# Designing an antibody Fv against ribosomal protein bL21

The target is the bacterial large ribosomal subunit protein bL21.

Target sequence: MYAVVETGGKQYRVQEGDSLVVERLDAPADGEVALERVLLVADGETCKVGTPVVDGARVVARVEKHLRGPKVTVFTYKAKKNQHRKLGHRQELTRLRIEKIEG

Starting antibody Fv, with each chain numbered sequentially: VH: QVQLVQSGAEVKKPGASVKVSCKASGYTFDYQIDHWVRQAPGQGLEWMGYIIEMVDFIKYAQNFQDRVTMTRDTSISTAYMELSRLRSDDTAVYYCARMIINVARMEIRVYWGQGTTVTVSS VL: DIVMSQSPSSLSASVGDRVTITCKSSQSLLNKDSGLNVLAWYQQKPGKSPKLLIYWASTRASGVPDRFSGSGSGTDFTLTISSLQPEDFATYYCQQEYSGFTFGQGTKLEIK

All structures and binding effects described here are predicted by computation rather than measured in a laboratory.

## Round 1

Q: If the binder carries heavy-chain Phe29→Met and light-chain Tyr98→Lys, does its predicted binding get stronger?

A: Yes, it does, and this variant becomes the parent sequence for the next round. Heavy-chain position 29, in CDR-H1, only grazes target Gln11 with either side chain. Light-chain position 98, in CDR-L3, trades a faint contact with target Asp55 for one with Thr51. These marginal contacts do not explain the gain.

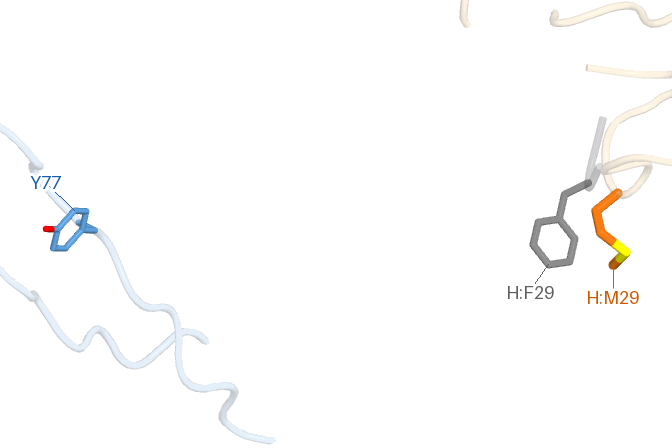
Heavy-chain Phe29→Met is shown with target Tyr77, the old side chain in gray, the new one in orange and the target in blue. In every panel, a dashed line is a polar contact in that particular model; a bond that most other predictions lack is treated as absent in the text.

## Round 2

Q: Would heavy-chain Tyr31→Leu with light-chain Asp33→Ser make the binder better?

A: Probably not; predicted binding looks unchanged, so the parent sequence stays. In CDR-H1, Tyr31 hydrogen-bonds to the backbone of target Leu39 and Gly50 and rests against Leu39 and Leu40. Leucine keeps only the Leu39 packing and adds a backbone hydrogen bond to target Gln11. In CDR-L1, serine replaces a negative charge beside target Asp55 with an extra hydrogen bond to it. A loss on one chain may be offsetting a gain on the other.

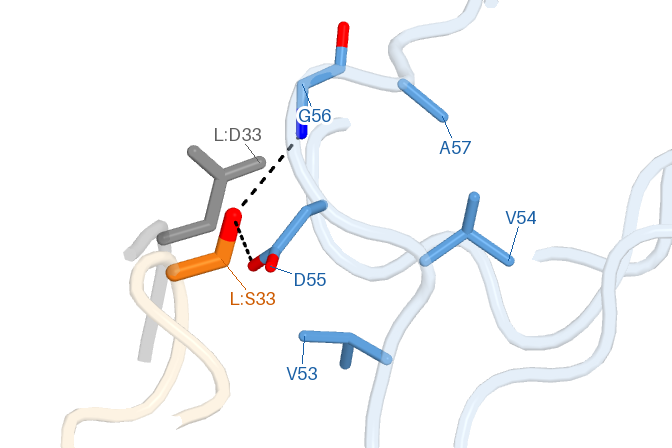
Light-chain Asp33→Ser is shown with the target stretch from Val53 to Ala57.

## Round 3

Q: True or false: heavy-chain Val55→Met and Val103→Phe would cost the binder some of its predicted binding.

A: True, a great deal is lost, and neither is kept. In the parent sequence, Val55 of CDR-H2 sits against target Tyr2 and Leu40, and Val103 of CDR-H3 against target Arg37 and Leu39. The variant cannot be placed reliably on the target. One or both larger side chains may be too bulky for these spots.

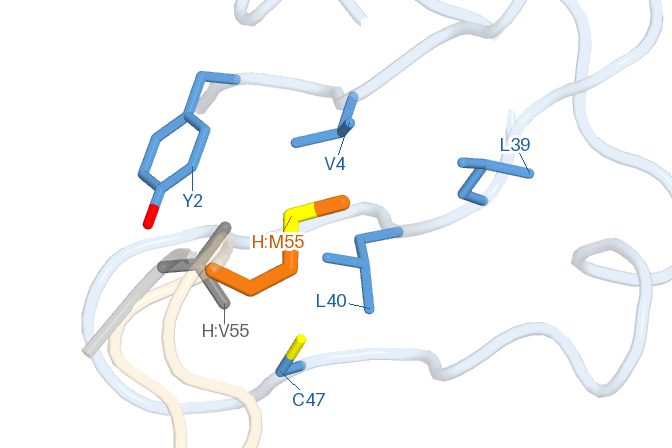
Heavy-chain Val55→Met is overlaid on the parent sequence's pose, with target Tyr2, Val4, Leu39, Leu40 and Cys47.

## Round 4

Q: Quick sanity check on heavy-chain Phe57→Asn with Ala104→Tyr: gain, loss, or wash?

A: A predicted loss, so the pair is dropped. Phe57 in CDR-H2 covers target Thr46 and Cys47, whereas the smaller, polar asparagine reaches only Cys47. In CDR-H3, tyrosine lies against target Glu6, Gly8 and Gly9, which alanine hardly reaches. That added contact apparently cannot make up for the losses, which include the hydrogen bond from heavy-chain Tyr31 to target Gly50.

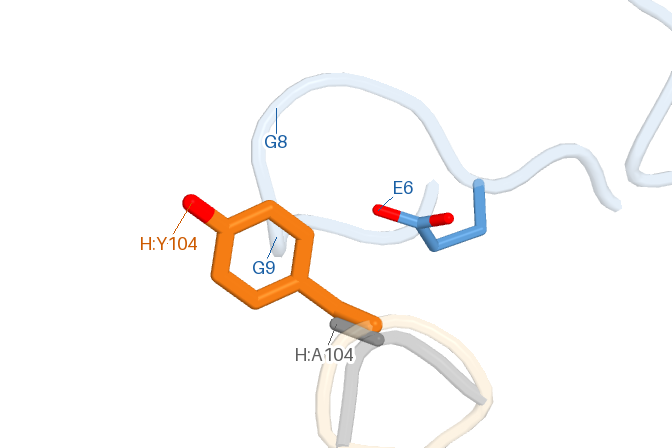
Heavy-chain Ala104→Tyr is shown with target Glu6, Gly8 and Gly9.

## Round 5

Q: Is predicted binding diminished in the variant with light-chain Asn31→Lys and Phe101→Lys?

A: Yes, severely, and the parent sequence stands. Asn31 in CDR-L1 hydrogen-bonds to the backbone of target Val53, and Phe101 in CDR-L3 leans on target Thr51. No dependable model of the new complex emerges, but long, charged lysines are plausibly poor replacements for a short amide and an aromatic ring.

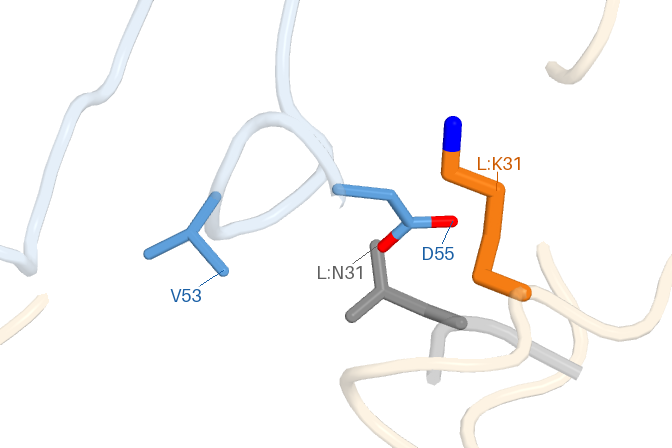
Light-chain Asn31→Lys is shown with target Val53 and Asp55.

## Round 6

Q: If the binder carries heavy-chain Phe57→Met and light-chain Ser34→Asp, is its binding expected to strengthen?

A: No, it is expected to weaken sharply, and both are discarded. Methionine removes the ring that lies on target Thr46 and Cys47. Aspartate puts a charge where Ser34 of CDR-L1 meets target Pro52, in a loop that also holds the acidic Asp55. Either could hurt, but the variant's placement is too uncertain to tell.

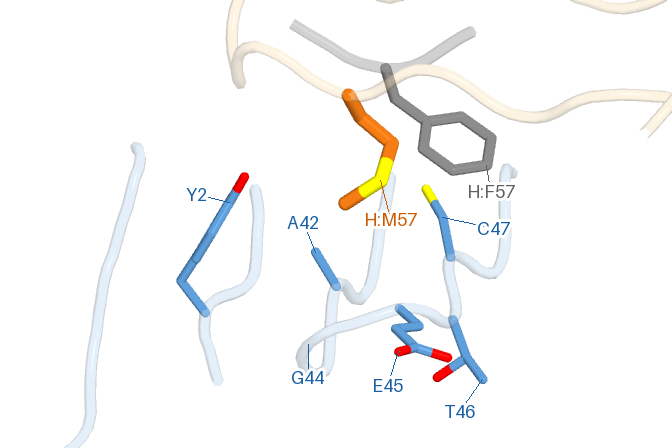
Heavy-chain Phe57→Met is shown with target Tyr2, Ala42 and Gly44 to Cys47.

## Round 7

Q: Would heavy-chain Met54→Trp with light-chain Asp33→Asn improve the binder?

A: Probably not; it looks far worse in the prediction and is set aside. Met54 in CDR-H2 touches target Val4 and Gln11, while light-chain Asp33 lies beside target Asp55. Asparagine should ease the repulsion between those acids, so suspicion falls on the large, rigid tryptophan. Without a trustworthy structure for the variant, that remains an inference.

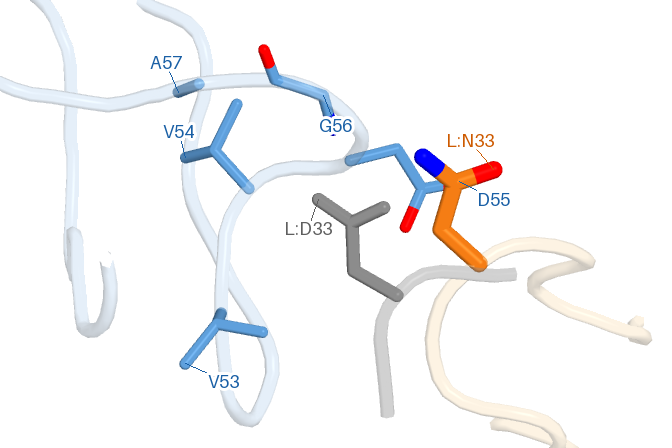
Light-chain Asp33→Asn is shown with target Val53 to Ala57.

## Round 8

Q: True or false: heavy-chain Tyr31→Leu with light-chain Asn31→Gln would cost some predicted binding.

A: True, and the parent sequence is retained. Glutamine preserves the hydrogen bond to the backbone of target Val53 and adds packing there. Leucine, lacking a hydroxyl, gives up the bonds to target Leu39 and Gly50, along with the Leu40 contact. The heavy-chain substitution looks the likelier cause, this time with no light-chain Ser33 to compensate.

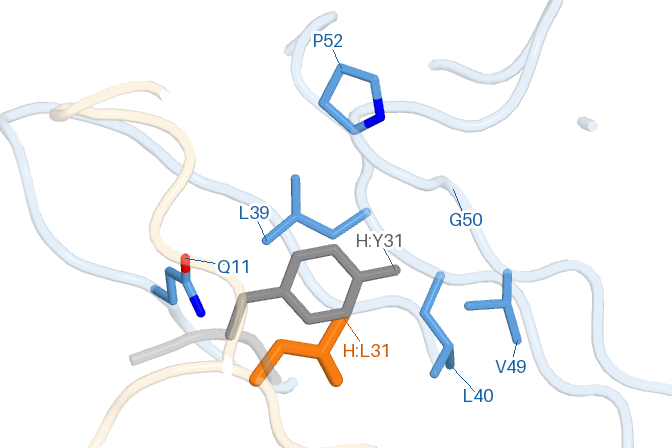
Heavy-chain Tyr31→Leu is shown with target Gln11, Leu39, Leu40 and Gly50.

## Round 9

Q: Heavy-chain Tyr31→Val plus light-chain Val38→Glu: gain, loss, or wash?

A: A large predicted loss, so neither goes forward. Valine cannot reproduce tyrosine's hydrogen bonds to target Leu39 and Gly50. Glutamate brings a charge to the spot where nonpolar Val38 of CDR-L1 meets target Thr51. Both are plausible liabilities, although the modelling settles on no convincing bound arrangement.

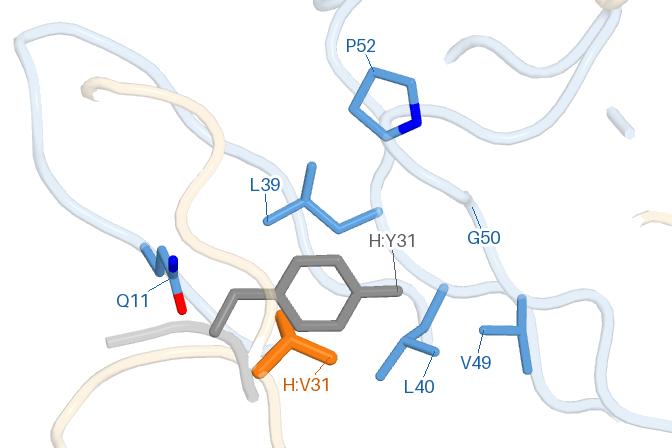
Heavy-chain Tyr31→Val is shown with target Gln11, Leu39, Leu40 and Gly50.

## Round 10

Q: Is computed binding diminished by heavy-chain Ile101→Leu together with light-chain Asn31→Met?

A: Yes, greatly, and the pair is rejected. Ile101 in CDR-H3 fits against target Thr51 and Pro52, and leucine branches differently despite being the same size. Methionine lacks the amide with which light-chain Asn31 bonds to the backbone of target Val53. Shape or hydrogen bonding could be responsible, but the new contacts cannot be modelled reliably.

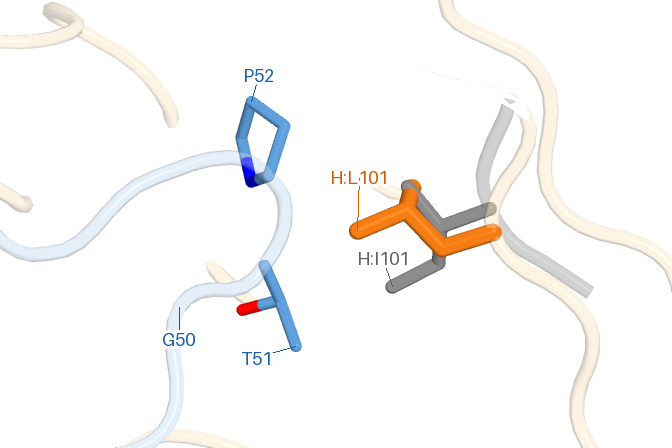
Heavy-chain Ile101→Leu is shown with target Gly50, Thr51 and Pro52.

## Round 11

Q: With heavy-chain Tyr31→Leu and Val103→Thr, would predicted binding get stronger?

A: No, it would become much weaker, so the parent sequence stays. Both original residues press on target Leu39, and the variant has no clear docking position. Threonine resembles valine in shape but swaps a methyl for a hydroxyl. Adding polarity there while removing the tyrosine may undermine the same hydrophobic patch twice.

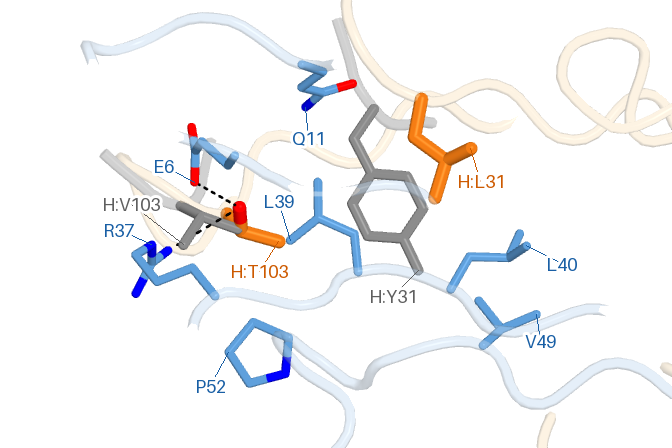
Heavy-chain Val103→Thr and Tyr31→Leu are shown with target residues including Arg37, Leu39 and Leu40.

## Round 12

Q: Would heavy-chain Tyr50→Pro with light-chain Val38→Ile make a better binder?

A: Probably not; the prediction is far worse, and neither is adopted. Tyr50 of CDR-H2 normally rests on target Val49, and light-chain Val38 on target Thr51. Proline removes the aromatic ring and constrains the backbone, which seems more disruptive than isoleucine's one extra carbon. The modelled complex is too uncertain to confirm this.

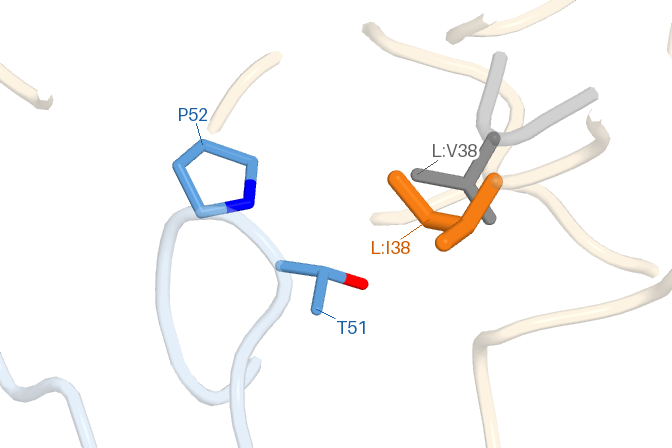
Light-chain Val38→Ile is shown with target Thr51 and Pro52.

## Round 13

Q: True or false: heavy-chain Met29→Ser with light-chain Asp33→Ser would cost the binder some binding.

A: False; it is predicted to gain, and this variant becomes the parent sequence. Heavy-chain position 29 still only brushes target Gln11. Light-chain Ser33 keeps the existing hydrogen bonds to target Asp55 and Gly56, adds another to Asp55, and removes the like-charge pairing. That chemistry is the more visible explanation and fits round 2, though neither substitution is tested alone. Elsewhere, heavy-chain Met54 gains contact with target Leu40, while heavy-chain Val55 loses its backbone bond to target Tyr2.

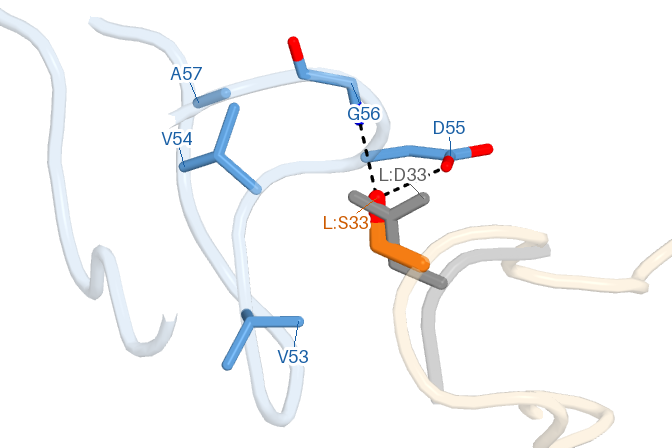
Light-chain Asp33→Ser is shown with target Val53, Val54, Asp55, Gly56 and Ala57.

## Round 14

Q: A quick check on heavy-chain Tyr50→Trp with Val55→Ile: gain, loss, or wash?

A: A predicted loss, and the parent sequence holds. Tryptophan reaches target Cys47 as well as Val49. Isoleucine stays against target Tyr2 and Leu40 and restores the backbone bond to Tyr2. Heavy-chain Met54 does slip off target Leu40, but the contacts mostly grow, so they do not readily explain the outcome.

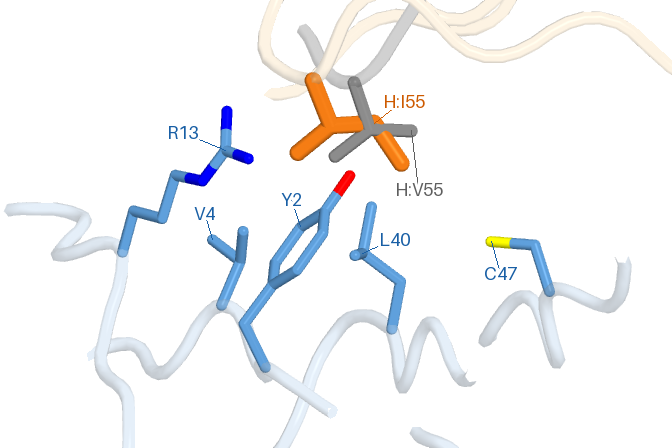
Heavy-chain Val55→Ile is shown with target Tyr2, Val4, Arg13, Leu40 and Cys47.

## Round 15

Q: Is predicted binding diminished in the variant with heavy-chain Tyr50→Pro and light-chain Glu97→Asp?

A: Yes, drastically, and both are left behind. Proline gives up target Val49 and finds no lasting contact. In CDR-L3, aspartate touches and hydrogen-bonds to target Thr51, replacing a bond made by the Glu97 backbone. Heavy-chain Tyr31, though unchanged, loses its bonds to target Leu39 and Gly50. Together with round 12, this suggests that proline disturbs more than its own site.

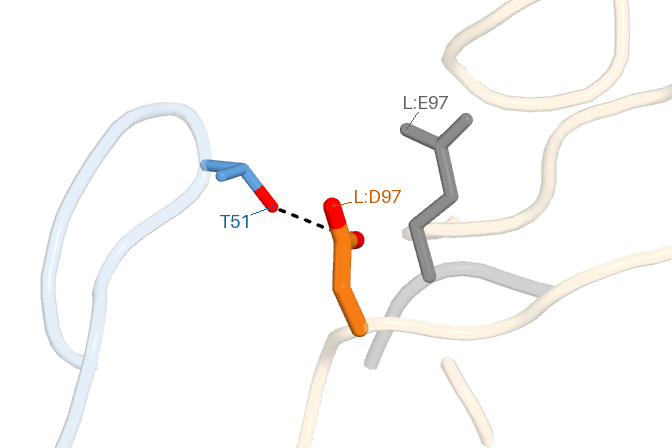
Light-chain Glu97→Asp is shown with target Thr51.

## Round 16

Q: If the binder carries heavy-chain Tyr31→Leu and light-chain Lys32→Arg, does modelled binding get stronger?

A: No, it weakens instead, and the pair is not kept. In CDR-L1, arginine makes the same backbone hydrogen bond to target Asp55 as lysine. Leucine gains a backbone bond to target Gln11 but again forfeits tyrosine's bonds to Leu39 and Gly50. Since the parent sequence already has light-chain Ser33, the cost that may be masked in round 2 seems to show here.

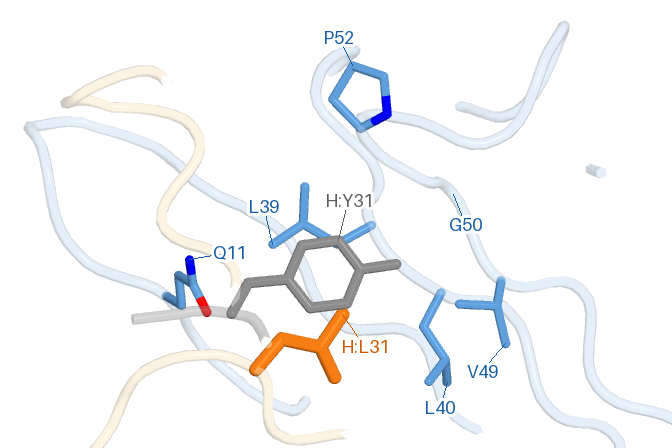
Heavy-chain Tyr31→Leu is shown with target Gln11, Leu39, Leu40, Val49, Gly50 and Pro52.

## The best design

The round 13 variant ranks highest, with predicted binding far better than the start and an interface modelled with moderate confidence. It differs from the start by heavy-chain Phe29→Ser and light-chain Asp33→Ser and Tyr98→Lys.

Final sequence: VH: QVQLVQSGAEVKKPGASVKVSCKASGYTSDYQIDHWVRQAPGQGLEWMGYIIEMVDFIKYAQNFQDRVTMTRDTSISTAYMELSRLRSDDTAVYYCARMIINVARMEIRVYWGQGTTVTVSS VL: DIVMSQSPSSLSASVGDRVTITCKSSQSLLNKSSGLNVLAWYQQKPGKSPKLLIYWASTRASGVPDRFSGSGSGTDFTLTISSLQPEDFATYYCQQEKSGFTFGQGTKLEIK

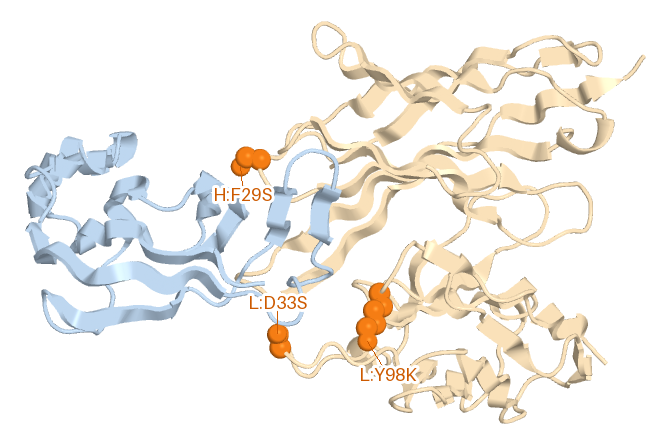
The whole final complex is shown with the target in pale blue, the binder in pale orange and the side chains that differ from the start as orange spheres.

## What this target wants from a binder

Because substitutions come in pairs, preferences at single positions are inferred. Against the target's hydrophobic strand residues Leu39, Leu40 and Val49, the predictions favor an aromatic and aliphatic heavy-chain surface. The best supported choice is heavy-chain Tyr31, which combines ring packing with hydrogen bonds to the target backbone. Around it, they favor keeping heavy-chain Tyr50 and Phe57 as rings, Met54 as a flexible side chain, and Val55, Ile101 and Val103 as compact nonpolar ones.

Along the target loop from Thr51 to Gly56, the predictions favor small, neutral hydrogen-bonding residues, namely light-chain Asn31 and Ser33, with uncharged light-chain Ser34 and Val38 against target Pro52 and Thr51.

They disfavor acidic side chains at light-chain positions 33, 34 and 38, proline at heavy-chain position 50, and extra bulk at heavy-chain positions 54, 55 and 103. Added contact alone does not bring better predicted binding, and preserving the fit and the hydrogen bonds to the target backbone appears to matter more.